The target, a putative S-adenosylmethionine-dependent methyltransferase from Actinomycetes: MYDVIKQAYAKRAPEYVEALGSIQDMSPQDIVLISEWGRMVSGPVLDAGSGPGHWTDLLRTLDCEVVGLDMVSEFIGIAQNRFPSTNFVLGELSEIPFKSSSLGGILAWYSLIHLRPDDWALVLSEFSRTLKPDGSLLLGAFLGEQGAPFEHAITTAYYWSEIELLKQLESAGFKAISVHSRHTDGIRPHLDVLAQRC

The starting binder, a 119-residue nanobody: QVQLVESGGGLVQPGGSLRLSCAASGRLSIFYRINWVRQPPGKGLEWVSGIDGDADGATYADSVEGRFTIIRDNDKKMVYLQMTSLKTEDTAVYYCARTNLNSPNFFYEGQGTQVTVSS

Predicted complex (target, then binder):
Amino acid sequence: MYDVIKQAYAKRAPEYVEALGSIQDMSPQDIVLISEWGRMVSGPVLDAGSGPGHWTDLLRTLDCEVVGLDMVSEFIGIAQNRFPSTNFVLGELSEIPFKSSSLGGILAWYSLIHLRPDDWALVLSEFSRTLKPDGSLLLGAFLGEQGAPFEHAITTAYYWSEIELLKQLESAGFKAISVHSRHTDGIRPHLDVLAQRC
Amino acid sequence: QVQLVESGGGLVQPGGSLRLSCAASGRLSIFYRINWVRQPPGKGLEWVSGIDGDADGATYADSVEGRFTIIRDNDKKMVYLQMTSLKTEDTAVYYCARTNLNSPNFFYEGQGTQVTVSS
């Protein structure tokens, strides 16, 4: 699967957490968006690729029934220690350890960026399988020329065009509800999509 | 947590050169992209250059490409901006700012350093 990605993150997990593991270091726009989404979602929530655990814990403080899922065991251990009141589970997004149609929401915030675009289909299929009908997906990724690679500090990551991301979501059984982008000179552009399982 | 402090500004004639320094108070994490941002007199902030954590991936605004070079030394906890062929329009307060990977927002905490290009 993606042992290279796991090893790259495992090698740098404490440094990653120090640099990126606090809500205070996140974009104010993303904090507002994820908080508002968390307040509106009904039923159990999965933070898919929870990393340092800070988004998972934010959702818990908003009274979401949330679990963080990450394939990197070092992140799970760090997150459990940082947020003892918040639930985290070791697992892969290609085989999510939840029953079909059991989740009200999934957050996937920059957690698929190292997968080549062609490899997203399997993960999105698992998102669709585990979400209830009308369940909500909030996804964040880098906006750019479709499939263009770049050297992320962990390992290679990929840009998505808005058009191709929406096509991929539709193919996986999602309807896009809203799409937003941000462009600031010197910063890689941001894309987020709020989608509903059909 | 990491503080960035700028220095090295001054008065320079057009066509001259100057090297700005950005000193970090702690470890320059590879997850910090370090940027130079400037504020010309009476104008808003303008991005100048940025460099990724492993010293690759330097990028530049069109107005400075070919004239400015950003340099990063993680061991010394320093980032530099080597400026050459300076023009009067380069006159500004220059700030060193980090952006975090995967949540891109500029963070500045220093006072900046004044560069004045004048005959």

The site includes a helical stretch of the target (R12, E15, Y16, E18, A19, L20), the segment from Q24 to D30, and loops carrying Y110, H152 to I154, and T184 to R188. Strands contribute target residues such as F142, R182 and H190. Numbering runs sequentially along each chain, without an antibody scheme, and every mutation is in the binder. All structures and binding outcomes here are computed rather than measured.

## Step 1

Which label fits L101V/N102Y: beneficial, detrimental, or neutral?

Prediction: Neutral. Binder position 101 trades target L20 and H152 for F142. Binder Y102 packs against target L20, Y110 and F142, but lacks the asparagine's hydrogen bonds to Y16 and H152. Added packing may offset lost polar contacts. The starting design remains the current lead.

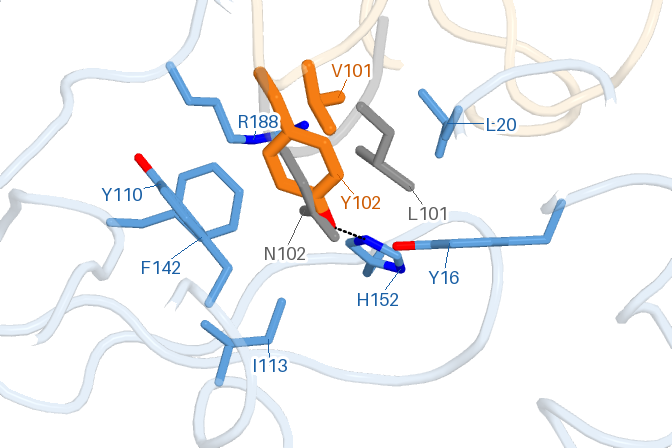
L101V/N102Y near target Y16, L20, Y110, F142 and H152, with old side chains gray, new ones orange and target residues blue. Each close-up shows one of several predicted models, with close polar atoms joined by dashes; the discussion ignores those that don't recur across predictions.

## Step 2

Could you check whether N100L gives the target a stronger partner than the current lead?

Prediction: No, a far weaker one. Binder N100 rests against target L20 and hydrogen-bonds to the backbone of D25. A leucine side chain cannot form that bond, which may be why the variant has no reliable placement.

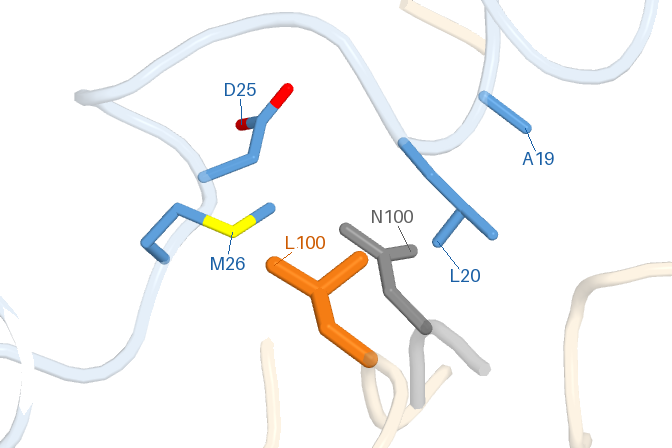
N100L beside target A19, L20, D25 and M26.

## Step 3

Does the N100L/N102Y variant gain or lose affinity for the target?

Prediction: It loses a great deal. Both asparagines, which bond to target D25, Y16 and H152, are gone, and the modelled complex is uncertain. N100L alone does similar harm, and the tyrosine offers no rescue.

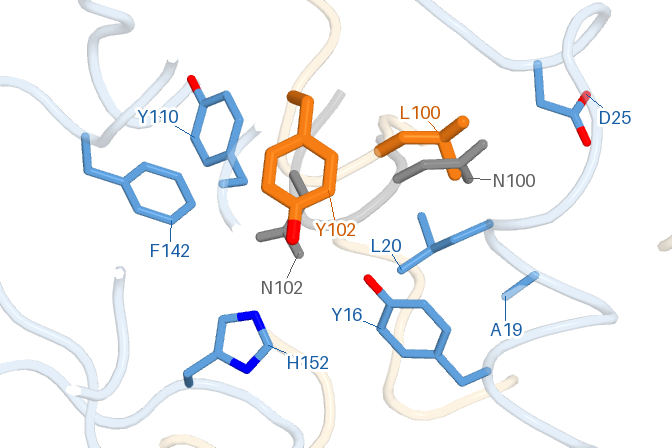
N100L/N102Y among target Y16, L20, D25, Y110 and H152.

## Step 4

Is Y32F/D52F beneficial, detrimental, or neutral?

Prediction: Strongly detrimental. In the current lead, binder Y32 touches target A19, and binder D52 forms a salt bridge with target R188. The variant cannot be positioned with confidence. Replacing a charge partner with a bulky ring is a plausible cause, but neither mutation is tested alone.

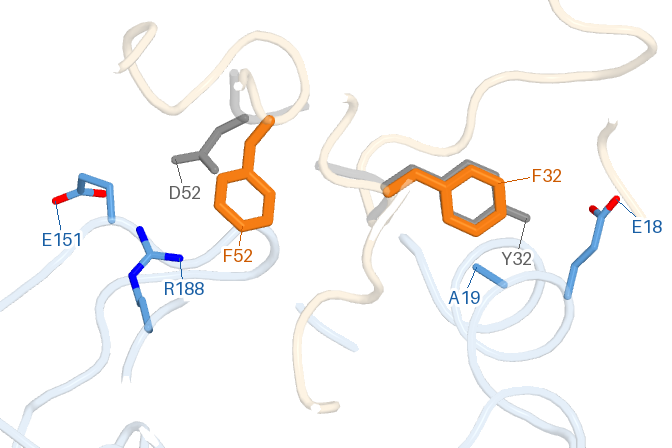
Y32F/D52F with target E18, A19, E151 and R188.

## Step 5

Does L101V alone give the target a stronger partner?

Prediction: Yes, a stronger partner, and it becomes the current lead. Leucine packs against target L20 and H152, whereas valine only grazes these, F142 and A153. Binder N105 also gains contact with target S27. The smaller side chain may let the loop settle better, and N102Y appears to cancel this benefit in step 1.

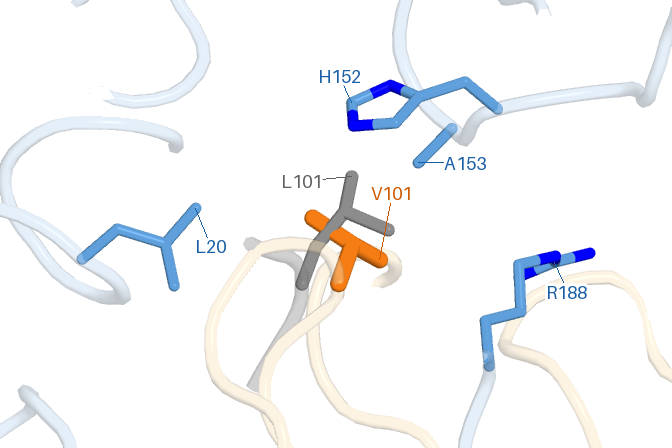
L101V near target L20, H152, A153 and R188.

## Step 6

Does the N105L variant gain or lose affinity?

Prediction: It loses affinity. Contact at this position shifts from target S27 to P28. Binder S103 loses its hydrogen bond to the target S27 backbone, and binder N100 switches its bond from the backbone of target D25 to that of A19, suggesting a displaced loop.

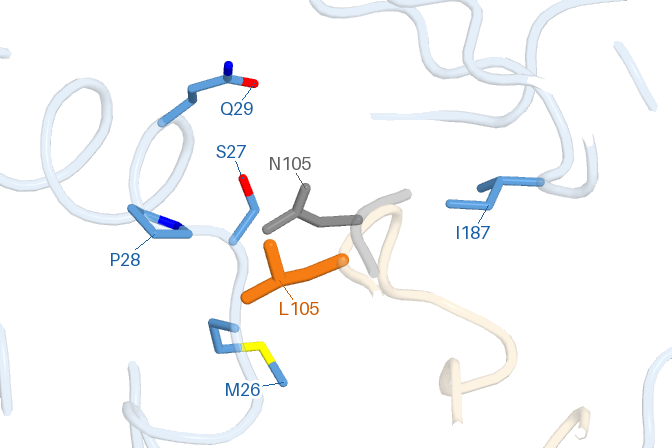
N105L beside target S27, P28 and Q29.

## Step 7

How would you label S103H: beneficial, detrimental, or neutral?

Prediction: Neutral, so the current lead stays. Serine's hydrogen bond to the target S27 backbone gives way to histidine packing against target Y110, while binder Q1 gains a bond to target D25. The exchanges seem to balance.

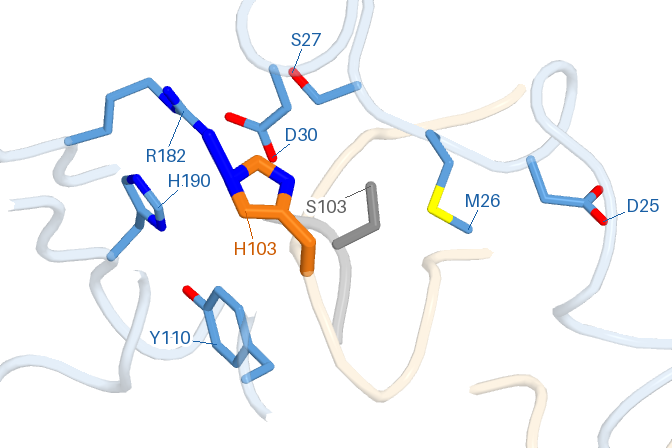
S103H among target S27, D30, Y110, R182 and H190.

## Step 8

Could you check whether T99W/N102T makes a stronger partner than the current lead?

Prediction: No, a much weaker one. Binder T99 lies against target I187, and binder N102 bonds to target Y16 and H152, but the variant yields no dependable complex. Tryptophan may be too large, threonine too short, or both.

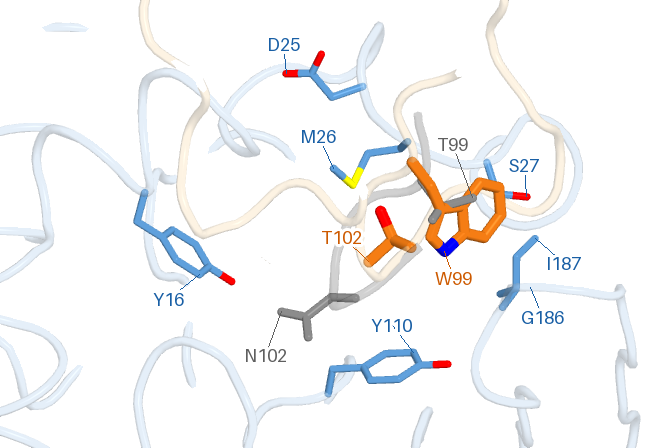
T99W/N102T with target Y16, Y110 and I187.

## Step 9

Does S29D/F31L raise or lower affinity for the target?

Prediction: It lowers affinity. Binder S29 hydrogen-bonds to target E15, whereas aspartate puts a like charge beside it. Binder L31 keeps much of the phenylalanine's packing but loses target R12 and L20. Repulsion and reduced coverage of the helix could both contribute.

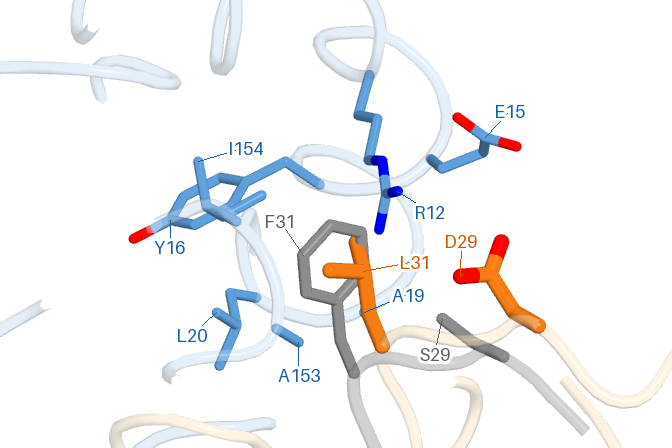
S29D/F31L against target R12, E15, Y16, A19 and L20.

## Step 10

Which label fits G57R/N105H: beneficial, detrimental, or neutral?

Prediction: Strongly beneficial, and both join L101V in the current lead. Binder H105 spans target S27 and P28, where asparagine reaches only S27. Binder position 57, previously without steady contact, now places a positive charge near target R188, which hardly explains a gain. The histidine's broader packing is a possible cause, but the two effects are not separated.

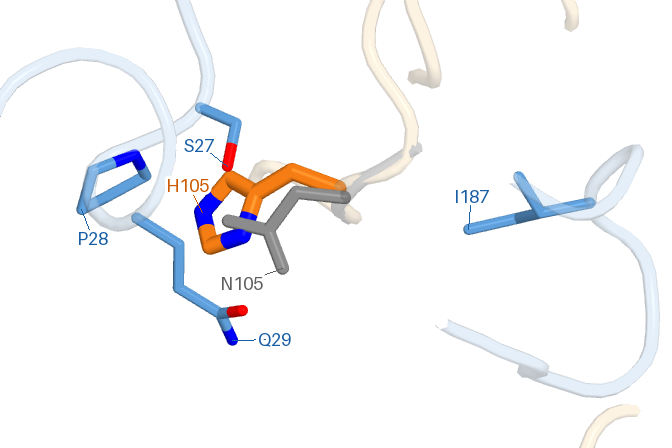
N105H beside target S27, P28, Q29 and I187.

## Step 11

Does D54N give the target a stronger partner than the current lead?

Prediction: No, an equivalent one, and it is not kept. Neither side chain makes lasting contact with the target, so the charge here probably matters little.

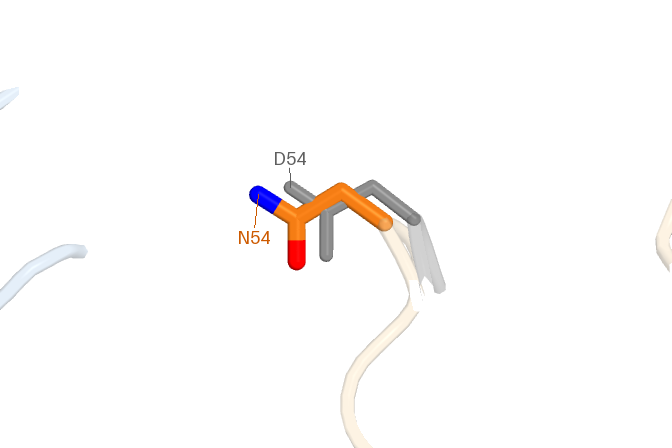
D54N, with no target residue close enough to be drawn.

## Step 12

Does the V101K/P104Q variant gain or lose affinity?

Prediction: It loses affinity sharply. Binder K101 keeps contact with target H152 but loses L20 and brings a like charge near R188. Binder Q104 adds target F142, I187 and a bond to the R188 backbone to proline's contact with H190. Meanwhile, binder N102 loses its bond to target H152. Repulsion, or the loss of proline's rigidity, may outweigh the additions.

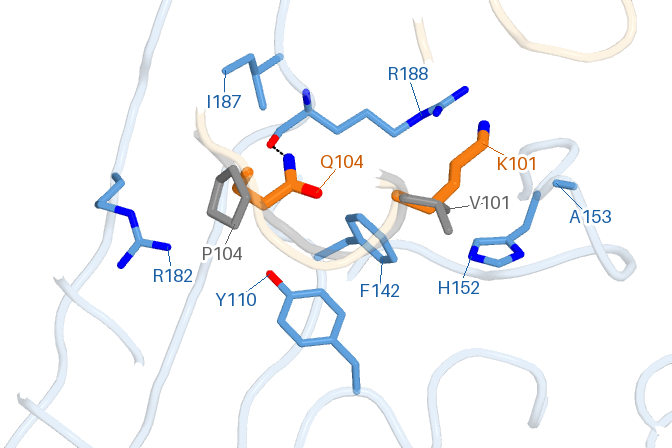
V101K/P104Q among target F142, H152, I187 and R188.

## Step 13

Is I30L/P104I beneficial, detrimental, or neutral?

Prediction: Highly detrimental. Binder position 30 retains its backbone bond to target E15 but stops packing against R12. Binder I104 reaches target S27 and R182 as well as H190. Another large loss accompanying the removal of P104 hints that proline shapes the loop, although each case includes a second mutation.

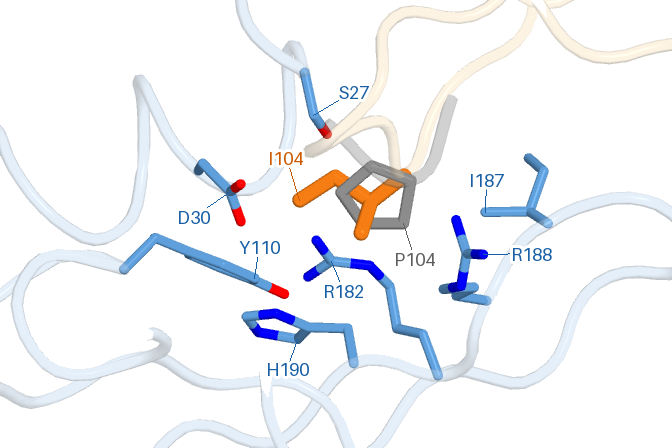
P104I near target S27, R182 and H190.

## Step 14

Could you check whether Y32L/N35S makes a stronger partner?

Prediction: No, a weaker one. Binder L32 only brushes target A19, against which the tyrosine packs, and binder S35 loses the asparagine's faint contact with target G186. Both smaller side chains may simply fall short.

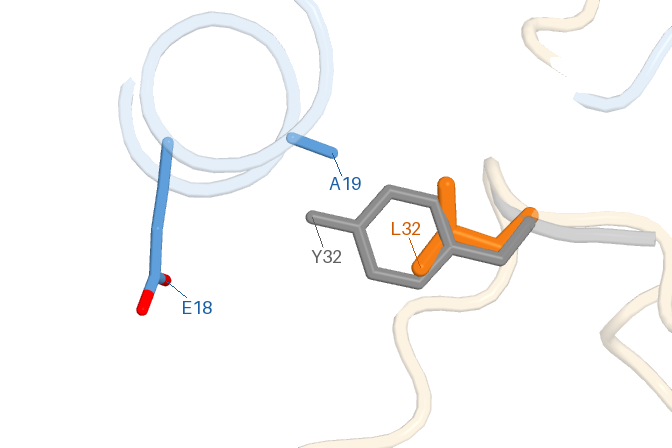
Y32L beside target E18 and A19.

## Step 15

Does the R98K/N100S variant gain or lose affinity for the target?

Prediction: It loses affinity. Target D25 loses both its salt bridge with binder R98 and its backbone hydrogen bond with binder N100, though the serine still touches target L20. Lysine and serine preserve charge and polarity, but perhaps lack the necessary reach.

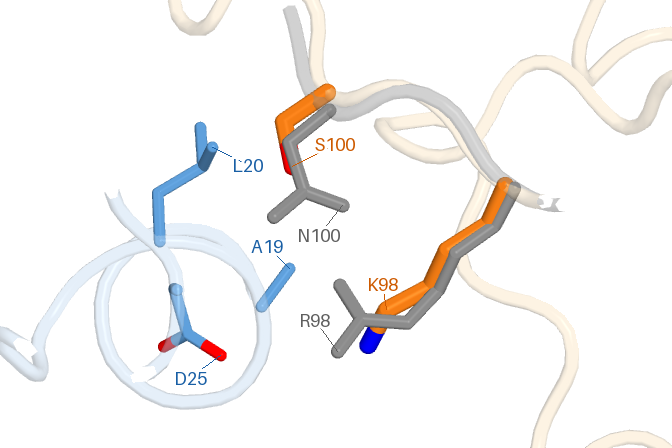
R98K/N100S with target A19, L20 and D25.

## Step 16

How would you label Y32K/N102W: beneficial, detrimental, or neutral?

Prediction: Severely detrimental. The mutations remove the ring that meets target A19 and the amide that bonds to target Y16 and H152. No trustworthy arrangement emerges, so crowding by tryptophan is only a guess.

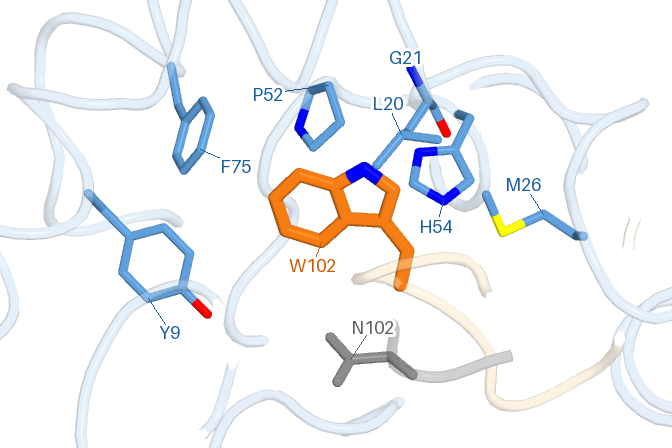
N102W with target Y9, L20, M26 and F75.

## Step 17

Does R33D/F106P give the target a stronger partner than the current lead?

Prediction: Yes, a stronger partner, and both mutations are kept. Binder R33 skims target G186, while aspartate has no stable contact. Binder P106 keeps target I187 but gives up T184. Elsewhere, binder Y32 gains a hydrogen bond to the target A19 backbone, and binder S103 trades its bond to target S27 for one to D30, plus packing against Y110. Some packing at binder 101 and 104 is lost. The benefit may be indirect, and neither mutation can take sole credit.

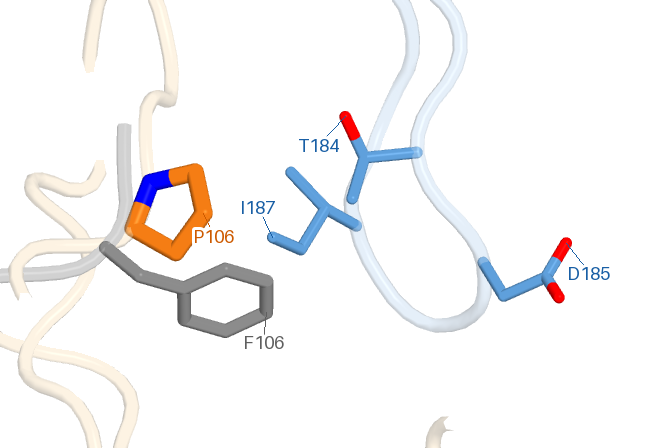
F106P beside target T184, D185 and I187.

## What the target wants

The best design in this series carries R33D/G57R/L101V/N105H/F106P. It is predicted to bind far better than the start, with a confidently modelled interface.

Its sequence: QVQLVESGGGLVQPGGSLRLSCAASGRLSIFYDINWVRQPPGKGLEWVSGIDGDADRATYADSVEGRFTIIRDNDKKMVYLQMTSLKTEDTAVYYCARTNVNSPHPFYEGQGTQVTVSS

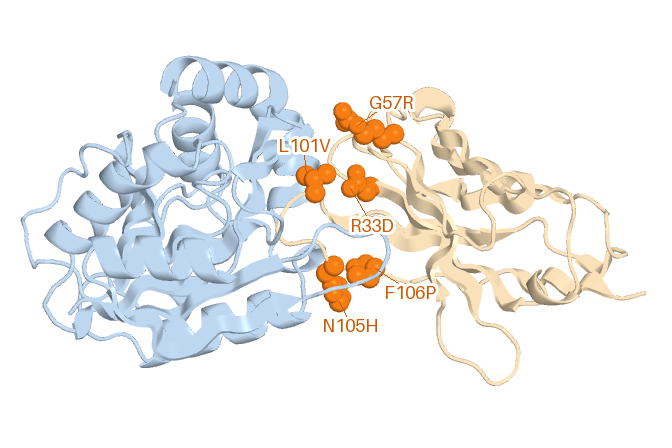
The whole final complex, with the target pale blue, the binder pale orange and side chains that differ from the start as orange spheres.

Along the target helix, the predictions favor a small hydrogen-bond donor at binder 29 for target E15, isoleucine at 30 against target R12, and aromatic rings at 31 and 32. Binder F31 spans the helix and target A153 and I154, while binder Y32 covers target A19.

In the binder's long loop, they favor asparagine at 100 and 102, bonding to the target's D25 backbone, Y16 and H152, with a compact valine between them. In the best model, binder S103 bonds to target D30, R182 and H190, and binder H105 lies across target S27 and P28. Binder W47, T99, P104 and P106 pack along the target loop from D185 to R188.

The predictions most clearly disfavor leucine at binder 100 or 105. Paired mutations also suggest avoiding an acid beside target E15, lysine at binder 101, tryptophan at 99 or 102, and the replacement of binder Y32 or P104. Overall, they favor compact packing and well-placed hydrogen bonds over simply adding contacts.